# Shaping a nanobody against the nicking enzyme V.NaeI

The target is the type II nicking enzyme V.NaeI (vsr) from Lentzea aerocolonigenes.

Target sequence: MSDKSSRAAARARAHASGTYPAPLNAGRSRNMQANRRSGTKPEAALRSALFKLGYRYRKDFLLRLGDGVKVKPDIVFTARKVAVFIDGCFWHVCPDHGRQPTTNEWYWSPKLRRNVERDRTVNQSLTNAGWRVLRVWEHEELQDAVAAVVDTLHHLEHGFDTSAED

Starting nanobody, numbered sequentially along the chain: DVQLVESGGGLVQAGGSLRLSCAASGFTFTMRFMYWGRQAPGKGREWVSDISQSGGSTYYASSVKGRFTISRDNAKNTLYLQMNNLKPEDTALYYCVKDTYEGFTYEDSWGQGTQVTVSS

The predicted pose of the binder on its target:
């Protein structure tokens, strides 16, 4: 627990050996996480990048789904029915950085379970209502998150999924 | 403002039953997981049970599973805890809690609590 440099070295050796896929730029990947910890929200970075590229979307837009279900995605493209969520690695238990906490486990273990369950339910409700759901992890590089959004929108404009060829 | 008002606590003999209620206001009740927490004298807080937005999923601490039943009435904005076969170790201040999903916050909203005392 106290030897973070040892774990970082182990990950670097695995990367160098080709055991792991090349990590996203560690500094750039942590930029979205660092923004969250510094009080800057990761969704603000993605929104700004998309806006600078000429995309227009709604934020804080409440989607009313059938049966009283309501959601507020981080980014909403209403005409295209695309909903984008940026998932915090801790809050949504990402495969790389999600960890069961050892302090205050009585509070955190059930809370993290509820968050994962809510994510699944939200995705299902949106899909059932005809929405395309895109979830990106906060640890992903901003460029990759932007590309994922753009690819999703481009696919809908052409009526085909071309993302697999790119 | 979030308000969570618990009721239904009291003194009961071991083996008895109580039903706790929590009247909720100041938020969209149907959009939230709700849960019960408790704190026994001289001990830390403990999660007891939670329930999904629709009531379709329920979860229990191992110490209460099979004895306690969580439920909700979304038309009345009310959370319930049916407690059966009560034991002295269930003696605690019981709290109604609103789960918070809001991005970077991890602090939930807690009521004032209702006391449950189980005598032997």
């Amino acid at each position: 627990m106290s030897d973070k440099s040892s774990r970082a070295a182990a990950r670097a050796r695995a990367h160098a050996s080709g055991t792991y896929p090349a990590p996203l730029n560690a500094g750039r990947s942590r930029n979205m996480q660092a923004n969250r910890r510094s009080g800057t929200k990761p969704e603000a970075a993605l929104r700004s990048a998309l806006f600078k590229l000429g995309y227009r979307y709604r934020k804080d837009f409440l989607l009313r789904l059938g049966d009283g279900v309501k959601v507020k995605p981080d980014i909403v493209f209403t005409a295209r029915k695309v909903a984008v969520f940026i998932d915090g690695c801790f809050w949504h238990v990402c495969p790389d950085h999600g960890r069961q906490p050892t302090t205050n486990e009585w509070y955190w273990s059930p809370k993290l379970r509820r968050n994962v369950e809510r994510d699944r339910t939200v995705n299902q409700s949106l899909t059932n209502a005809g929405w395309r759901v895109l979830r990106v992890w906060e640890h992903e590089e901003l460029q990759d998150a932007v590309a994922a959004v753009v690819d999703t929108l481009h696919h809908l404009e052409h009526g085909f999924d071309t993302s697999a060829e790119d | 403002d979030v308000q969570l008002v618990e009721s239904g606590g009291g003194l009961v003999q071991a083996g008895g039953s109580l039903r706790l209620s929590c009247a909720a206001s100041g938020f969209t009740f149907t959009m939230r997981f709700m849960y019960w927490g408790r704190q026994a004298p001289g001990k830390g807080r403990e999660w007891v049970s939670d329930i999904s937005q629709s009531g379709g999923s329920t979860y229990y601490a191992s110490s209460v599973k099979g004895r306690f039943t969580i439920s909700r009435d979304n038309a009345k904005n009310t959370l319930y805890l049916q407690m059966n076969n009560l034991k002295p170790e269930d003696t605690a201040l019981y709290y109604c809690v609103k789960d918070t999903y809001e991005g970077f916050t991890y602090e939930d909203s807690w009521g004032q609590g209702t006391q449950v005392t189980v005598s032997s």

All structures and binding outcomes here are computer predictions, not measurements.

## CDR3 and CDR1

The first trial changes the binder's tyrosine 106 to valine. Tyr106, in CDR3, rests against the target's Trp91 and makes a backbone hydrogen bond to the target's Tyr107. Here's what the mutation is predicted to do: it keeps affinity about the same.

The binder shifts, and Val106 finds no lasting partner. The binder's Phe104 picks up the contact with Trp91, which may offset the loss. The starting sequence remains the working design.

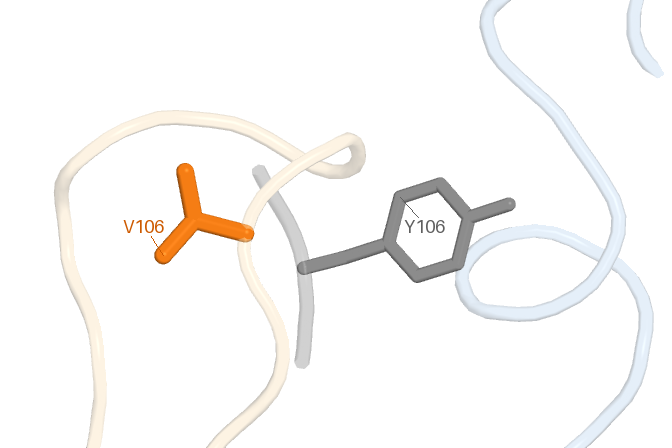
Tyrosine 106 to valine, with the old binder overlaid on the new pose, the old side chain gray and the new one orange; target residues, blue in close-ups, are too distant to appear here. Only one of the repeated predictions is pictured each time, with dashes for its possible hydrogen bonds; the discussion ignores those that don't recur across predictions.

The next trial pairs phenylalanine 33 to tyrosine with phenylalanine 104 to serine. Phe33, in CDR1, lies against Arg114, Glu117 and Arg118 on a target helix, while Phe104, in CDR3, touches the target's Arg36. This mutant should bind slightly more avidly than the working design, and both mutations are carried forward.

In a shifted pose, Tyr33 keeps the ring's contacts and adds a hydrogen bond to Glu117, while Ser104 has no consistent contact. The tyrosine hydroxyl plausibly suits that acidic neighbor, though the trial cannot separate the two mutations.

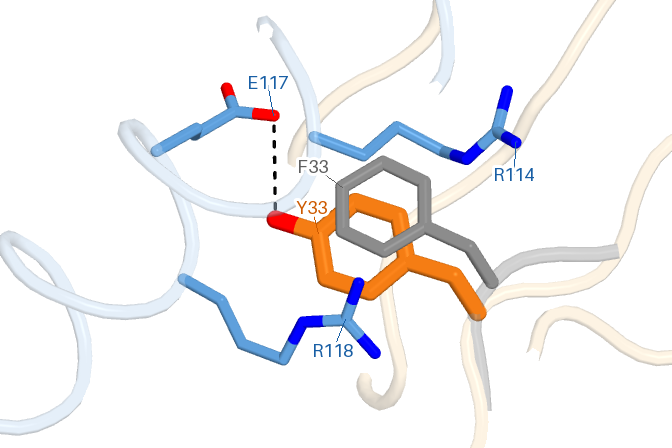
Phenylalanine 33 to tyrosine, with the target's Arg114, Glu117 and Arg118.

Nearby in CDR1, Met31 leans on Lys70 in a target strand. It would seem that changing methionine 31 to glutamine leaves predicted affinity about where it was, so methionine stays.

Gln31 hydrogen bonds to the backbone of the target's Gly68 and Lys70 and touches Val69 and Lys70. CDR3 also gains polar contacts, but the binder's Ser57 loses its hydrogen bond to the target's Glu117. The gains and losses may simply cancel.

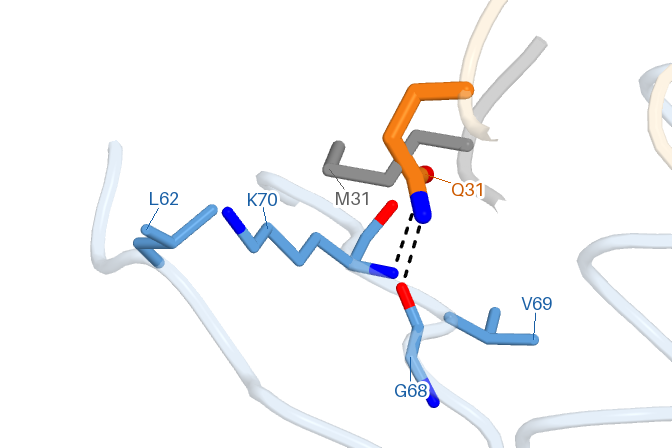
Methionine 31 to glutamine, with the target's Leu62, Gly68, Val69 and Lys70.

Tyrosine 33 to tryptophan comes with glutamate 102 to alanine. Tyr33 sits on the target helix, bonded to Glu117, while Glu102 in CDR3 only grazes the target's Trp91 and His92. Computed affinity turns out essentially unchanged, and neither mutation is kept.

Ala102 settles against Trp91 and His92. Trp33 still touches Arg114 and Glu117 but gives up the hydrogen bond and the Arg118 contact, so a closer fit in one place may be paying for a poorer fit in another.

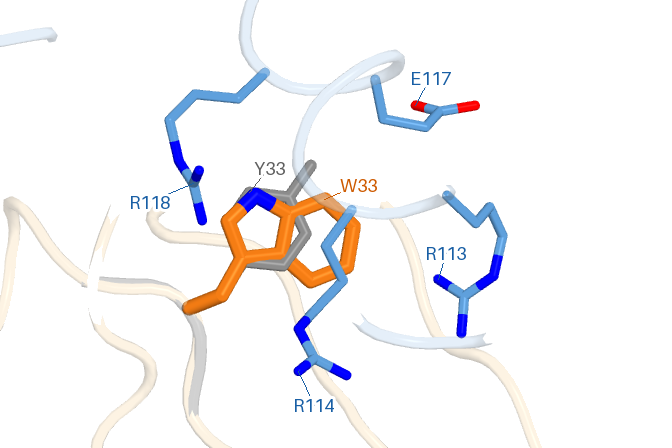
Tyrosine 33 to tryptophan, with the old binder overlaid on the new pose beside the target's Arg113, Arg114, Glu117 and Arg118.

Another trial combines methionine 31 to glutamate with glutamate 107 to isoleucine. The binder's Met31 contacts the target's Lys70, and its Glu107, in CDR3, brushes the target's Tyr107. Here's what the pair does in the prediction: it lowers affinity. The working design stays as it is.

Glu31 forms a salt bridge with Lys70, and Ile107 meets the target's Tyr20, Ala22, Arg28 and Met32. But the binder moves, bringing its Arg32 near the target's similarly charged Arg36 and breaking the hydrogen bond from its Ser57. That rearrangement may cost more than the new contacts return, though neither mutation can be blamed alone.

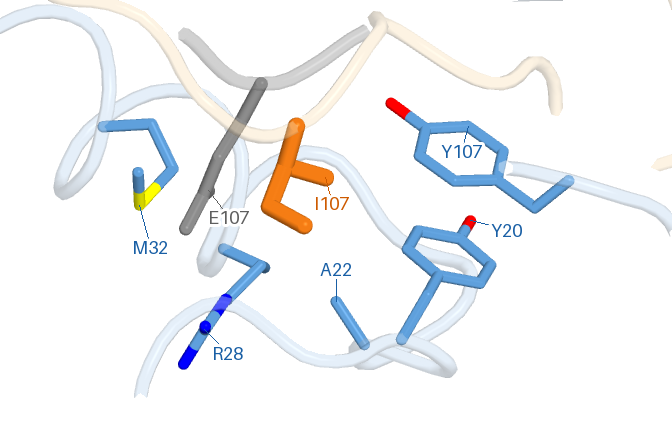
Glutamate 107 to isoleucine, with the old binder overlaid on the new pose beside the target's Tyr20, Ala22, Arg28, Met32 and Tyr107.

Within CDR3, the next trial changes aspartate 99 to serine and serine 104 back to phenylalanine. Asp99 forms salt bridges with the target's Lys111, Arg114 and Arg118, while Ser104 has no regular partner. This mutant is expected to bind far less avidly than the working design, and it is set aside.

No reliable pose emerges, so new contacts cannot be read. Since the starting design accommodates Phe104, the likelier cause is the removal of a negative charge from a strongly positive patch, although that mutation is not tested alone.

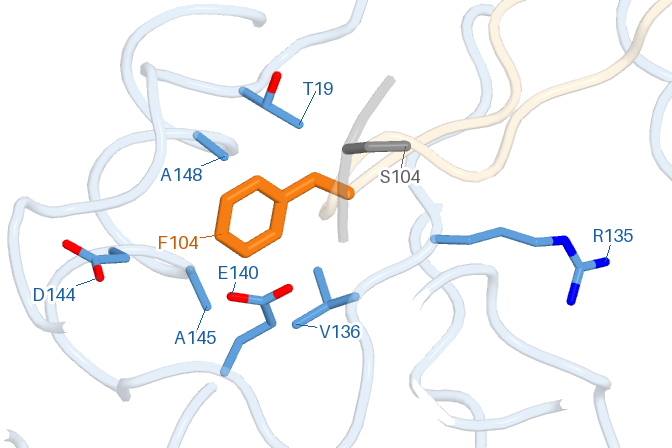
Serine 104 to phenylalanine, with the old binder overlaid on the new pose and target residues including Thr19, Arg135, Val136 and Glu140.

## Around the target's Lys70, and across to CDR3

Methionine 31 to glutamate is now paired with glutamine 53 to tyrosine. Met31 rests on the target's Lys70, and Gln53, in CDR2, only just reaches the target's Arg118. It would seem that these mutations leave predicted affinity higher, and both join the working design.

Glu31 makes salt bridges with the target's Arg64 and Lys70, while Tyr53 lies against its Val69 and Arg118. The acid probably suits the basic strand residues, and the ring may fill the space between strand and helix, but the credit cannot be divided. The binder's Arg32 also ends up near Lys70.

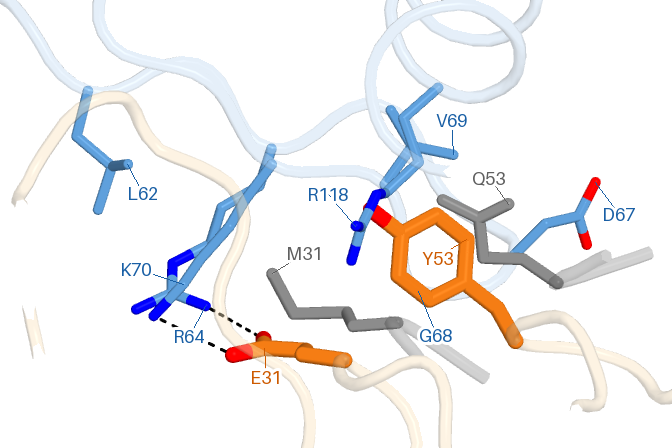
Methionine 31 to glutamate and glutamine 53 to tyrosine, with target residues including Arg64, Gly68, Val69, Lys70 and Arg118.

Over in CDR3, tyrosine 106 to aspartate replaces a residue that by now has no stable hold on the target. Modelled affinity turns out much the same, and tyrosine is retained.

Asp106 finds no partner either, although the pose changes and some contacts are traded elsewhere. Together with the valine result, this suggests that the side chain at binder position 106 contributes little.

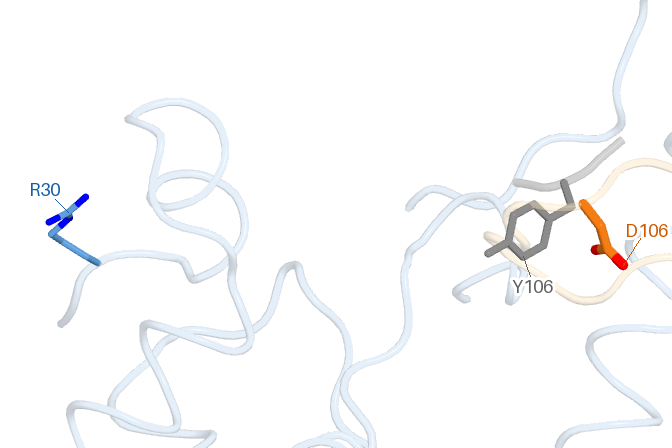
Tyrosine 106 to aspartate, with the target's Arg30.

In CDR1, Arg32 holds its positive charge close to that of the target's Lys70. Here's what changing arginine 32 to tryptophan is predicted to do: it leaves affinity roughly level. The mutation is not adopted.

Trp32 removes the like-charge pairing but hardly reaches Lys70. The binder also repositions, and its Tyr33 no longer lies against the target's Glu117. Relieving the repulsion is apparently not enough in this case.

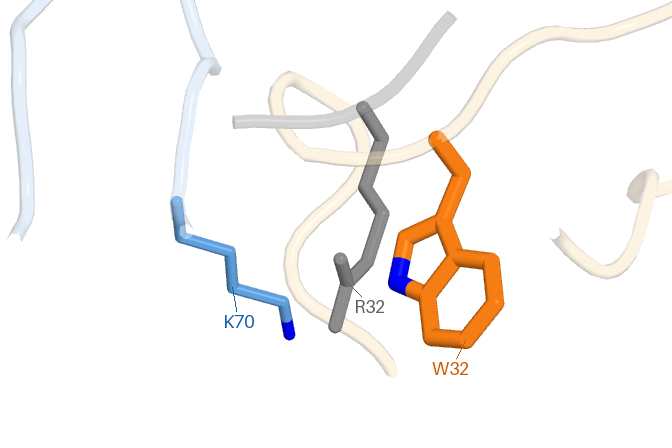
Arginine 32 to tryptophan, with the target's Lys70.

The following trial changes the same residue beside Lys70, this time arginine 32 to tyrosine. By prediction, this mutant should bind more avidly than the working design, which it replaces.

Tyr32 hydrogen bonds to Lys70, and the backbone of the binder's Gly103 gains hydrogen bonds to the target's Tyr107 and Lys111. Tryptophan removes the charge too, so tyrosine's advantage probably lies in giving the lysine a polar partner while preserving the pose.

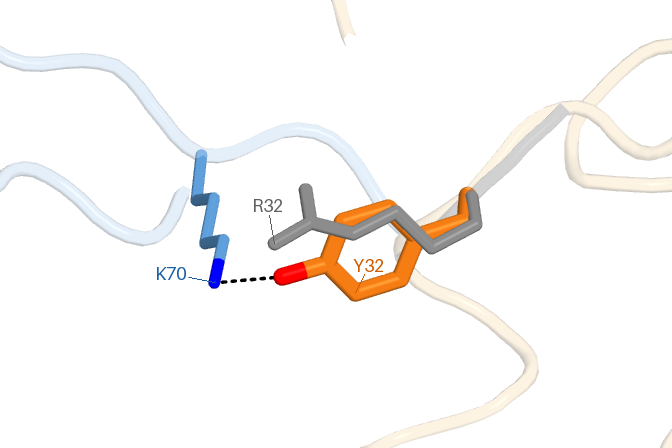
Arginine 32 to tyrosine, with the target's Lys70.

## The helix around the target's Arg113 and Arg114

Tyrosine 59 to aspartate alters a CDR2 residue that lies against the target's Arg113 and hydrogen bonds to its Glu117. It would seem that the mutation leaves computed affinity about where it was, so Tyr59 stays.

Asp59 keeps touching Arg113 and forms a salt bridge with it, but the bond to Glu117 is gone. This looks like an even exchange of polar interactions.

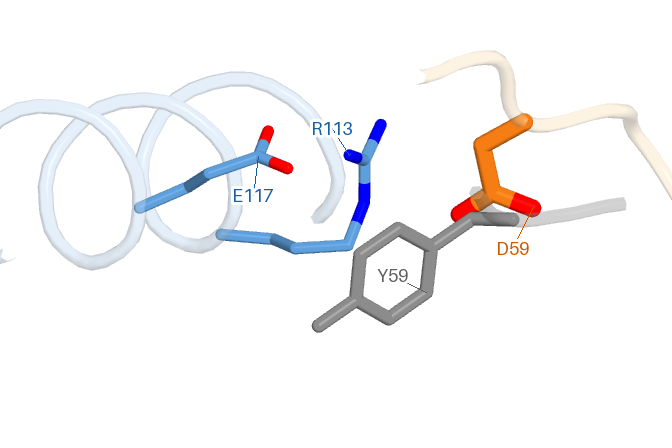
Tyrosine 59 to aspartate, with the target's Arg113 and Glu117.

Next comes tyrosine 33 to glutamate. The binder's ring spans the target's Arg114, Glu117 and Arg118, with a hydrogen bond to Glu117. Predicted affinity turns out far lower, and the mutation is dropped.

The mutant cannot be placed on the target with confidence. An acid might look attractive beside two arginines, but it sacrifices the broad ring shared by phenylalanine, tyrosine and tryptophan, and it may also repel Glu117.

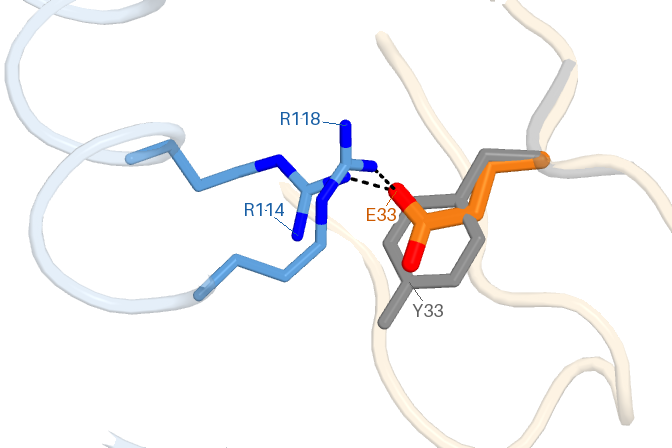
Tyrosine 33 to glutamate, with the old binder overlaid on the new pose beside the target's Arg114 and Arg118.

In CDR2, Asp50 forms salt bridges with the target's Arg113 and Arg114 and presses against the latter. Here's what changing aspartate 50 to phenylalanine does to modelled affinity: it lowers it sharply. The working design keeps its aspartate.

There is no dependable pose to inspect. Phenylalanine presumably leaves the arginines short of a countercharge and adds bulk where a small side chain fits.

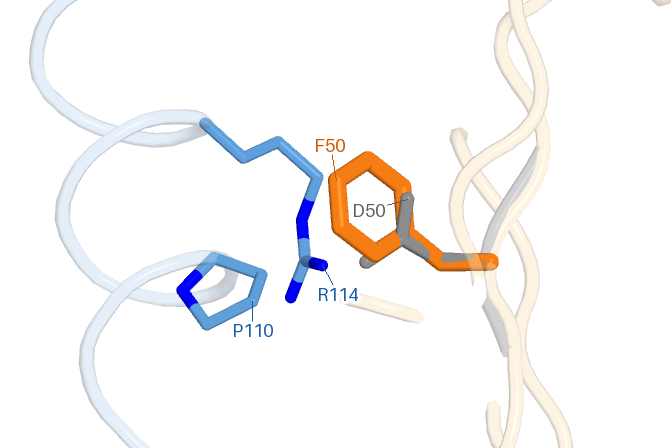
Aspartate 50 to phenylalanine, with the old binder overlaid on the new pose beside the target's Pro110 and Arg114.

Aspartate 50 to tryptophan puts a different ring in place of the same partner for the target's Arg113 and Arg114. This mutant is expected to bind far less avidly than the working design, and it is not carried forward.

Again the binder's placement is uncertain. Aromatic rings can stack with arginine, but here neither ring appears able to stand in for a compact acid.

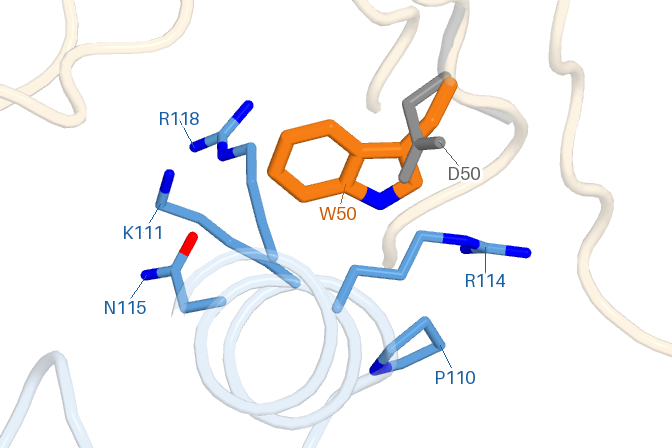
Aspartate 50 to tryptophan, with the old binder overlaid on the new pose beside the target's Pro110, Lys111, Arg114, Asn115 and Arg118.

## The whole interface

The best design overall carries methionine 31 to glutamate, arginine 32 to tyrosine, phenylalanine 33 to tyrosine, glutamine 53 to tyrosine and phenylalanine 104 to serine. It is predicted to bind far better than the start, with a confidently modelled interface.

Final sequence: DVQLVESGGGLVQAGGSLRLSCAASGFTFTEYYMYWGRQAPGKGREWVSDISYSGGSTYYASSVKGRFTISRDNAKNTLYLQMNNLKPEDTALYYCVKDTYEGSTYEDSWGQGTQVTVSS

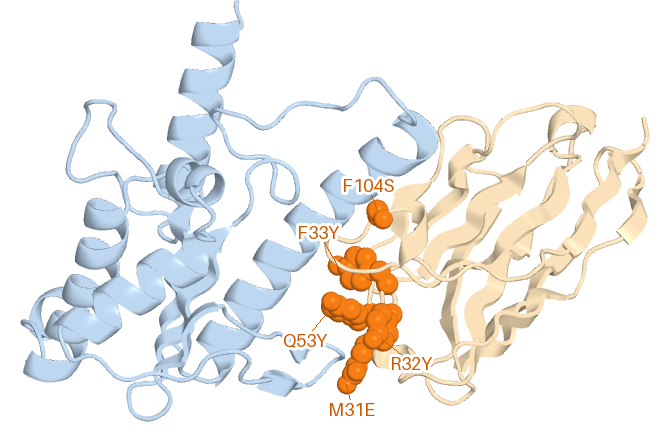
The final complex, with the target pale blue, the binder pale orange and side chains that differ from the start shown as orange spheres.

The predictions favor a binder that meets the target's basic helix with short acids and aromatic rings. The binder's Asp50 and Asp99 together pair with the target's Lys111, Arg113, Arg114 and Arg118, while a ring at binder position 33, tyrosine in the best design, lies across the helix. The binder's Trp47, Tyr101, Asp108 and Trp110 add further contacts, though no trial tests them.

Near the target's Lys70, the predictions favor a neutral hydrogen-bonding tyrosine at binder position 32, along with the combination of glutamate at 31 and tyrosine at 53. Binder positions 59 and 106 tolerate the replacements tried. The changes to avoid are bulky aromatics at 50, glutamate at 33 and, probably, loss of the acid at 99.